Researcher: This site on cobyrinic acid A,C-diamide synthase from Eubacteriales mixes hydrophobic side chains with backbone groups that need hydrogen-bond partners. How does a 69-residue minibinder satisfy both?

The target, possibly one domain of the enzyme, is: MLFSPVQDAVLPENIGGLYLPGGYPELYAKTLSENKTMLASIRQAVQAGLPTAAECGGFLYLGRSLEDADGKVWPMADVLPGDGIRVGRLVRFGYAEMTAKADSMLFCAGETLPIHEFHHWDSTANGTAFTACKNEKMQWECGFANENFYAGFPHLYWAGTPLPGRFVRAAERYSKTKG

The starting binder is: NDEELLEKAKKRYREIKKLFDKHGIIIIVNPPREEVTDEEMVLNQSPAAFYEPGDKDAERLILEYLKRR

Structure prediction before any mutation:
């Protein structure tokens, strides 16, 4: 099911998970911020353990605040500590590999999976759950993760990988715990 | 070619969306600035998800889309 946080007041009932791909929230920061009931609905659901995967713009939406294209700053969902800041150029652009430091919803400790970064924004808190390696000389830390959660600037490759199955297993566990 | 690459990505999206729908996993999207299909909207907001890792043609296609925004 596709769902837009711009117009609806709260999340649907009886859901098993959230996927926040990118969405370019910097283009909608004011509108997203003014939908306070949706921000609260998402924050409460994520904090309650709803399985969540958020990439790039989705990661920024879950942060504390977001700078829009005009330089104005808007509160976001406040699930994560970082502030989204405009850089005005591509940051860490391209294909890389990401290694998980610990087991989590989508990743096994020590596992290396492909990622792609594609953003003109950065964050004051990018997380430390993973190490990313773009080239032989370029490495950085990124992402937040736990048993019900992934969020970070890295876009993930879902098709043809274990990630959809792992996400579904988390959604199944969550539904059983709720019911 | 780009059309074949896009159509393959759409097929992969449909397969994953069916799986997500069965398990109540919702996909959060923001409205596009231009009128596009639901599939195109998700692909444009998920630049890696439905492509082969490291595909340079996919990378170029996504970058060219961003330039139009």

Modeller: The structures and outcomes I describe are unverified predictions from a structural model, not measurements. The binder's strand, I25 to I28, lies between two target segments, hydrogen bonding to M1 and F3 in one and G17 and Y19 in the other. Its first helix rests against target W158, F167 and V168, and its third against target F93 and F118. Each mutant is compared with the parent sequence, the best design up to that point.

Researcher: What do H23Y and L63R do to the binder?

Modeller: The mutant scores level with the parent sequence, which stays. In the first helix, tyrosine lies against target V168 and E172 just as histidine does, so one ring apparently serves as well as the other. In the third, arginine keeps leucine's contact with target F93 but loses F118.

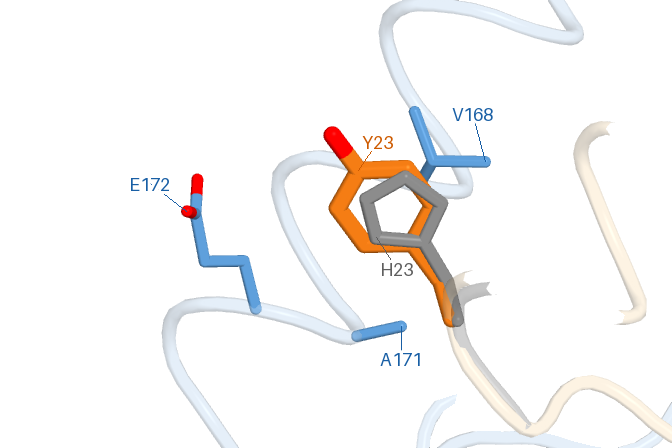
H23Y beside target V168, A171 and E172, with the old side chain gray, the new one orange and the target's residues blue. The close-ups each come from a single predicted structure, whose polar contacts are dashed; the text follows the consensus of the predictions, so the two can differ.

Researcher: What about D21H with P53E?

Modeller: It scores below the parent sequence. Binder H21 preserves the aspartate's hydrogen bond to the target M1 backbone. Loop residue P53 sits against target Y95, P114 and Y157, whereas glutamate hydrogen bonds to Y95 and leaves Y157. Losing that ring contact may outweigh the new bond, though either substitution could be responsible.

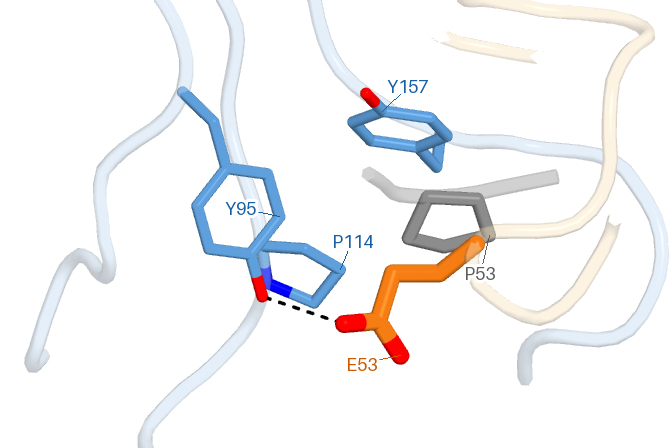
P53E with target Y95, P114 and Y157.

Researcher: And I25V with I28L, in the strand?

Modeller: Predicted stability is about unchanged, so neither is kept. The shorter valine still touches target G17 and F167 but no longer reaches V168 or A171. Leucine retains the backbone pairing with target Y19 and adds contacts with target L18 and I42. Gain and loss may cancel, or both may be minor.

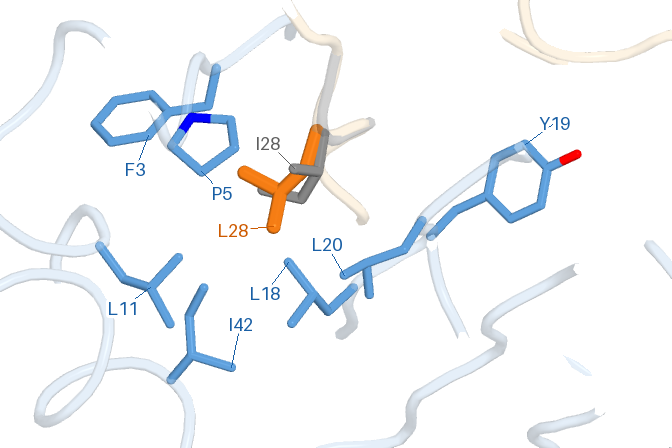
I28L among target F3, P5, L11, L18, Y19, L20 and I42.

Researcher: How does R12E, L19F, V42W and P53I fare?

Modeller: It scores far below the parent sequence. The binder shifts: its bulky W42 meets target Y19 and W158 where valine met L2, and its I53 moves to target F93 and F118. Binder positions 12 and 19 keep their partners, but F20 loses target Y19. The tryptophan may be crowding F20, although this mutant cannot isolate that.

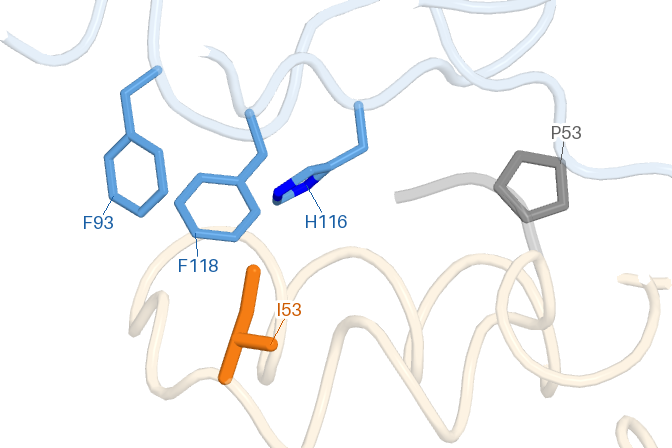
P53I near target F93, H116 and F118, with the old binder laid onto the new pose.

Researcher: What happens with the loop substitutions N30L and E52I?

Modeller: They are predicted to stabilize the complex, and both enter the parent sequence. Binder N30 hydrogen bonds to the target G23 backbone and touches Y28. Leucine gives up that bond but settles among target P5, Y24, P25, Y28 and L32. Binder E52 only grazes target Y157, while isoleucine rests on A159. Fuller packing plausibly helps, at either position or both.

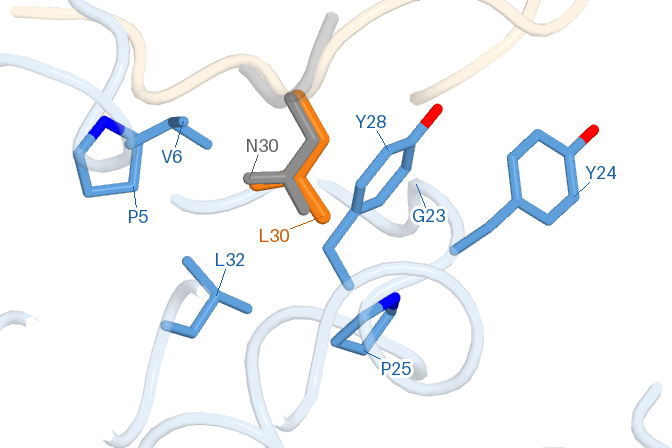
N30L with target P5, V6, G23, Y24, P25, Y28 and L32.

Researcher: Then Q45L and Y51F?

Modeller: This mutant scores above the parent sequence and replaces it. In the second helix, leucine keeps glutamine's backbone hydrogen bond to target G22 and now lies along P21, G22 and G23. A nonpolar side chain may suit that proline and glycine surface because it costs less to strip of water. Binder position 51 makes only glancing contact with either ring, but its share is unknown.

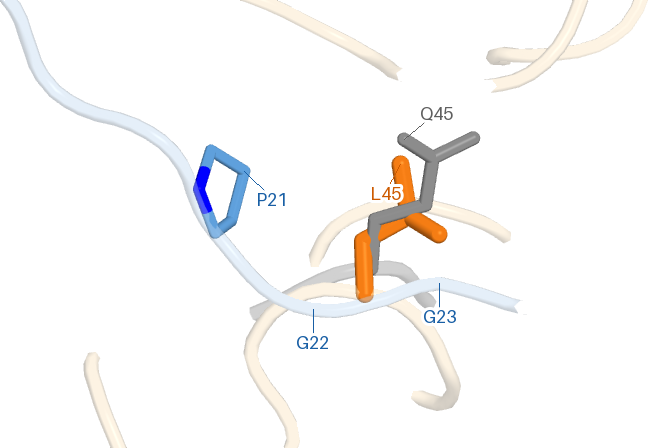
Q45L against target P21, G22 and G23.

Researcher: What about V29L, P32V, P53M and L66I?

Modeller: Together they are predicted to destabilize the complex greatly. Just beyond the strand, binder V29 hydrogen bonds through its backbone to target F3 and S4. Leucine loses both bonds and touches G23 instead. Binder V32 also gives up proline's packing on target V6 and Y28. Positions 53 and 66 keep their partners, so I suspect the loop is peeling away from the target's N-terminal segment.

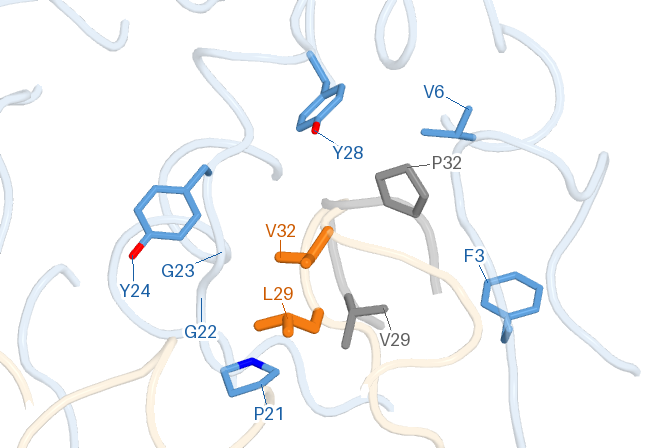
V29L and P32V with target F3, V6, P21, G22, G23, Y24 and Y28.

Researcher: And Y13L, F20M, P47S and A49Y?

Modeller: The mutant falls far below the parent sequence. Binder A49 bonds through its backbone to target L156, W158 and A159, and tyrosine loses all those bonds, perhaps because its ring holds the loop away. Binder S47 leaves target H155, and M20 lacks phenylalanine's contact with target W158. Position 13 hardly meets the target in either form.

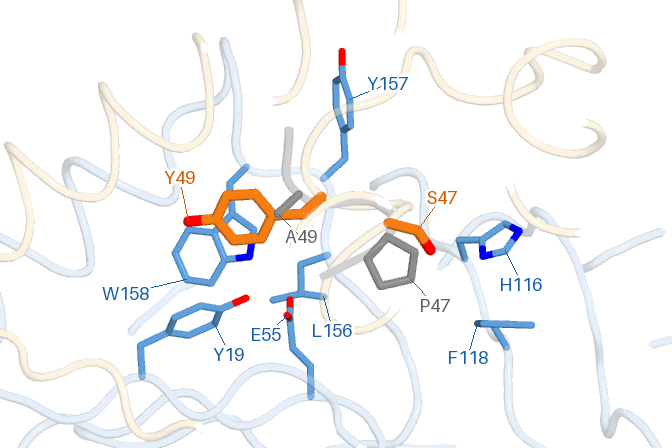
A49Y and P47S with target Y19, E55, H116, F118, L156, Y157 and W158.

Researcher: What do E3K, P31Q, S46A and L66K do?

Modeller: The combination scores above the parent sequence, and all four carry forward. The contacts don't explain why. Binder position 3 stays clear of the target, Q31 keeps proline's contacts with target S4 and Y28, and K66 lies on target F118 as leucine does. Alanine at 46 actually gives up serine's hydrogen bond to target Y19.

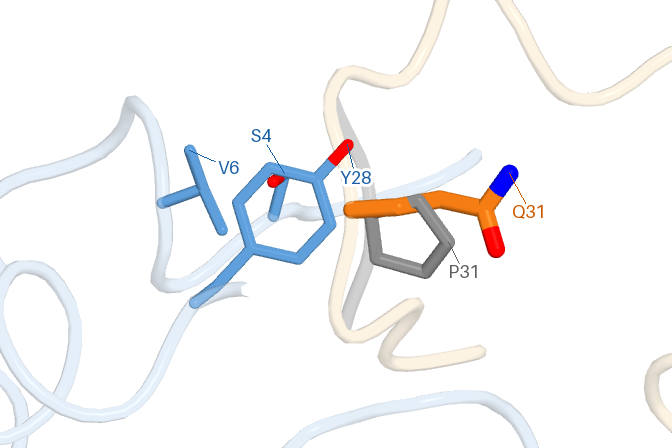
P31Q beside target S4, V6 and Y28.

Researcher: How about F20R, E34R, L45Q and P47L?

Modeller: A large destabilization is predicted. Binder F20 nestles among target Y19, W158 and F167, while arginine abandons them for M1, probably because its charge is poorly accommodated there. Binder R34 loses glutamate's hydrogen bond to target Q7, and positions 45 and 47 lose steady contact altogether. Glutamine sits at 45 in the starting design, so that reversion alone seems unlikely to explain so much.

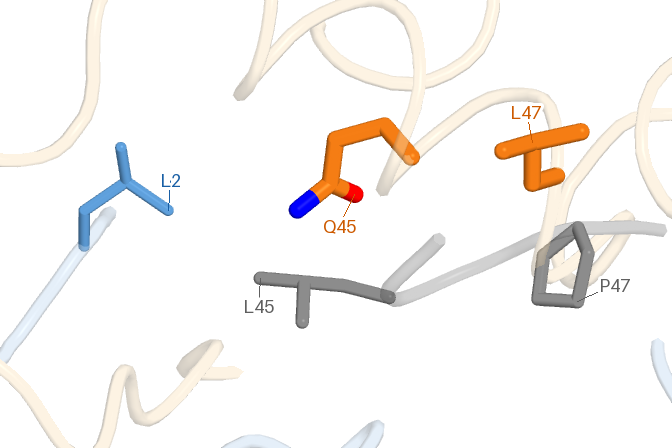
L45Q and P47L with target L2, the old binder laid onto the new pose.

Researcher: What about L63R with K66R, in the third helix?

Modeller: There is no real change in score, and the parent sequence stands. Binder R63 covers target F93 and F118 as leucine does, and R66 keeps lysine's contact with F118 while adding a hydrogen bond to its backbone. These rings seem to accept the long stem of a charged side chain.

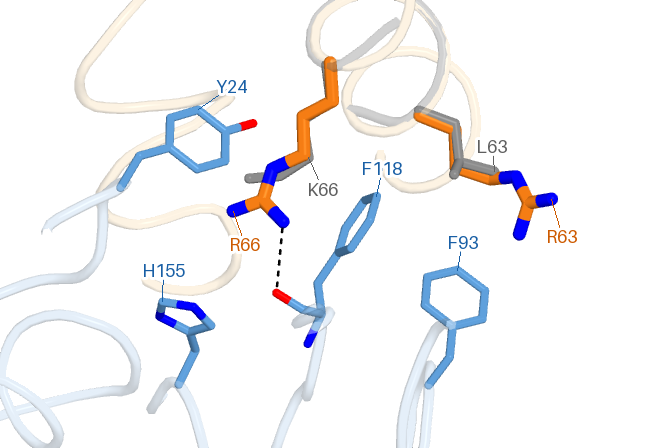
L63R and K66R with target Y24, F93, F118 and H155.

Researcher: And F20H, A46G, L63K and R69Q?

Modeller: That mutant scores far below the parent sequence. Histidine, smaller and more polar than phenylalanine, keeps target Y19 but loses W158 and F167. Binder K63 lets go of target F93 and F118, Q69 leaves target Y24, and glycine may loosen the loop at 46. Every replacement of binder F20 so far sheds aromatic contacts, though always alongside other substitutions.

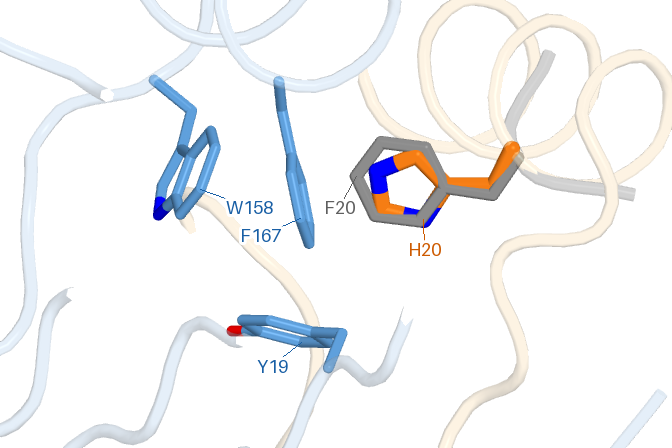
F20H with target Y19, W158 and F167.

Researcher: What happens with L19A and L30E?

Modeller: The result is roughly a tie, so the parent sequence stays. Binder A19 merely brushes target V168, where leucine packs. Binder E30 loses target P5 but keeps P25 and Y61, adds L32, and makes backbone hydrogen bonds to G22 and Y24. Position 30 may therefore need a side chain that reaches into this pocket more than a strictly hydrophobic one.

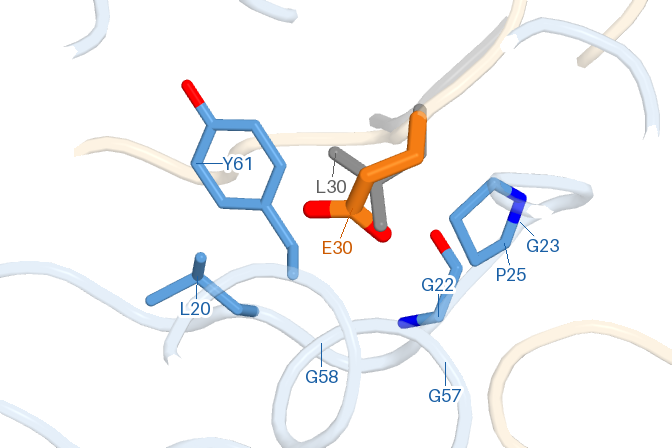
L30E among target L20, G22, G23, P25, G57, G58 and Y61.

Researcher: How does P32K, E34A, A49M and F50L compare?

Modeller: It scores below the parent sequence. Binder K32 exchanges proline's contacts with target V6 and Y28 for Q7, and A34 cannot make glutamate's hydrogen bond to Q7. Those losses are plausible causes. Unlike tyrosine, methionine at 49 preserves the backbone bonds, and it also reaches target Y19. Position 50 only skims target A159 either way.

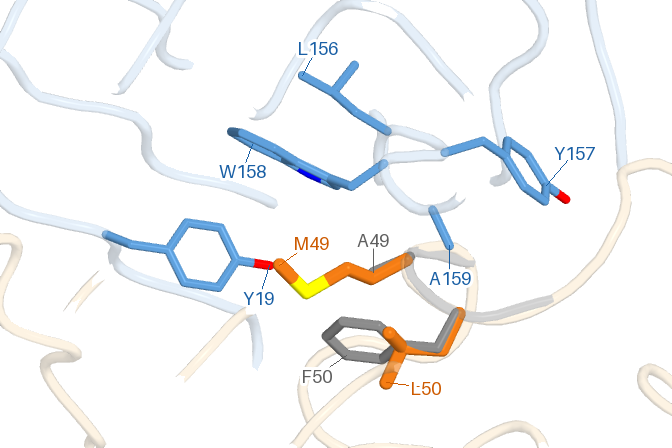
A49M and F50L with target Y19, L156, Y157, W158 and A159.

Researcher: What about I16V, I27M, Q31Y and F50L?

Modeller: These are predicted to destabilize the complex. Valine at 16 loses isoleucine's packing on target W158 and A159. In the strand, M27 keeps its backbone bond to target F3 but leaves P21, and binder L50 has no steady contact. Binder Y31 gains target G23 and Y24, apparently too little to compensate.

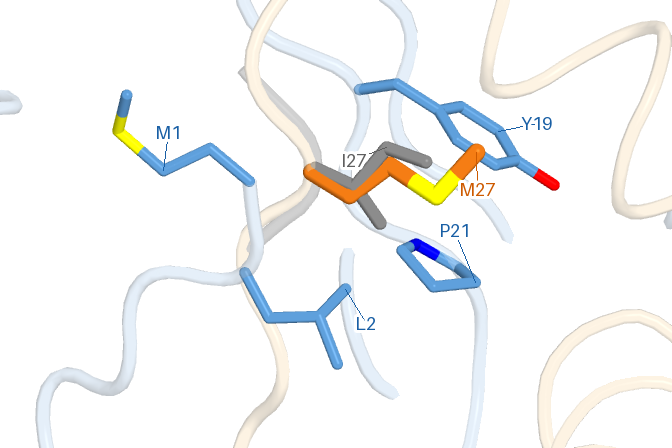
I27M with target M1, L2, Y19 and P21.

Researcher: And R33K with M41L?

Modeller: The mutant scores about the same as the parent sequence and is not adopted. Lysine loses arginine's hydrogen bond to the target L2 backbone but keeps the salt bridge with target D8, so either positive side chain seems adequate. Binder position 41 scarcely reaches the target in either case.

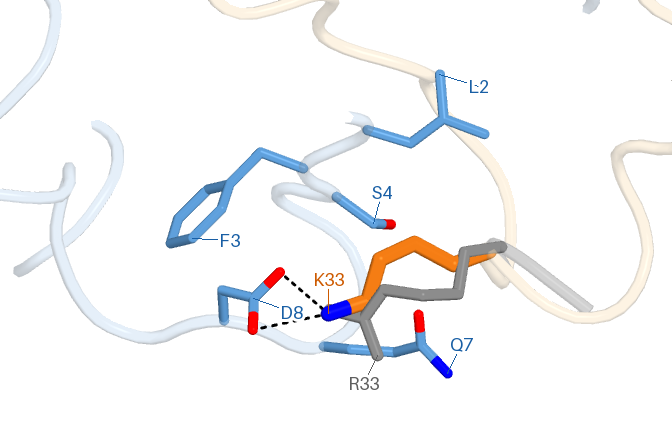
R33K with target L2, F3, S4, Q7 and D8.

Researcher: What do K17Y, I25H, I28L and P47L do?

Modeller: They score far below the parent sequence. No reliable binding pose emerges, so there are no new contacts to read. I28L is tolerated in an earlier mutant, and binder K17 only grazes target M1. Suspicion falls on putting polar histidine where binder I25 meets target F167, V168 and A171, or on removing the proline that rests on target H155.

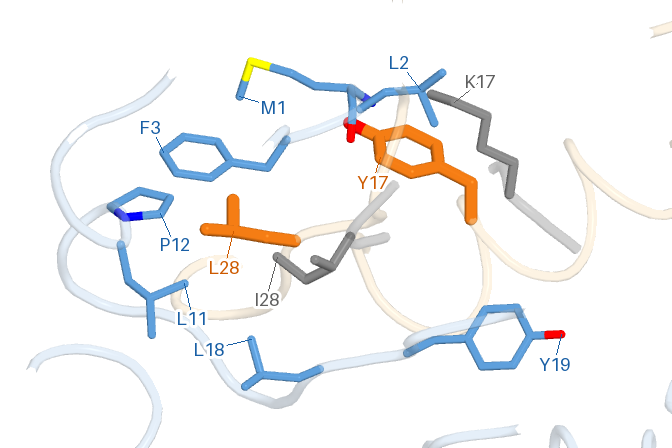
I28L and K17Y with target M1, L2, F3, L11, P12, L18 and Y19, the mutant laid onto the parent sequence's pose.

Researcher: How about I25Q with K66H?

Modeller: The pair is predicted to destabilize the complex severely. The binder shifts, and Q25 leaves isoleucine's hydrophobic patch for target P5 and L32, hydrogen bonding to the P21 backbone. Binder G24 loses its backbone bond to target G17, and H66 leaves target F118. Since valine is tolerated at 25, polarity there may be what dislodges the strand, though K66H could contribute.

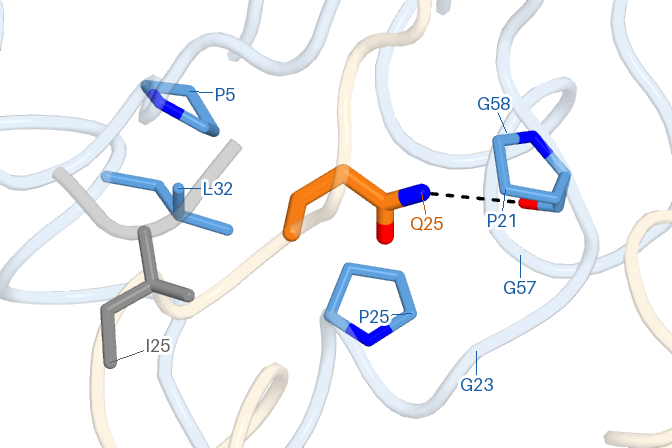
I25Q with target P5, P21, G23, P25, L32, G57 and G58, the old binder laid onto the new pose.

Researcher: Which design comes out best overall?

Modeller: The one carrying E3K, N30L, P31Q, Q45L, S46A, Y51F, E52I and L66K. It scores far above the starting binder, with a confidently predicted interface.

Its sequence is: NDKELLEKAKKRYREIKKLFDKHGIIIIVLQPREEVTDEEMVLNLAPAAFFIPGDKDAERLILEYKKRR

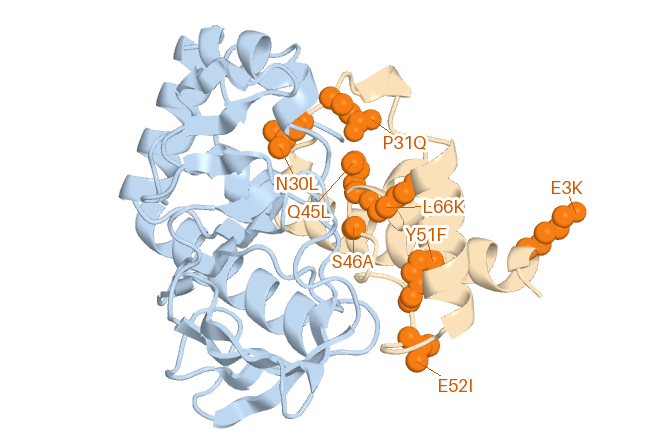
The final complex, with the target pale blue, the binder pale orange and side chains that differ from the start as orange spheres.

Researcher: What does this target want from a binder?

Modeller: Substitutions come in groups here, so single positions are inferences. The predictions favor a hydrophobic strand at binder 25 to 28, with a branched nonpolar residue at 25 and backbone bonds running from G24 through V29. They favor F20 among target Y19, W158 and F167, with I16 alongside. Binder 30 does well with leucine or glutamate reaching target P25, and 45 with leucine over target P21 and G22. The loops are best served by prolines at 32, 47 and 53, a positive charge at 33 facing target D8, and alanine at 49, bonded to the target backbone. Binder 19, 23, 63 and 66 allow some variety.

The predictions argue against polar residues at 20 or 25, bulky rings at 42 or 49, and anything that breaks the backbone pairing with the target.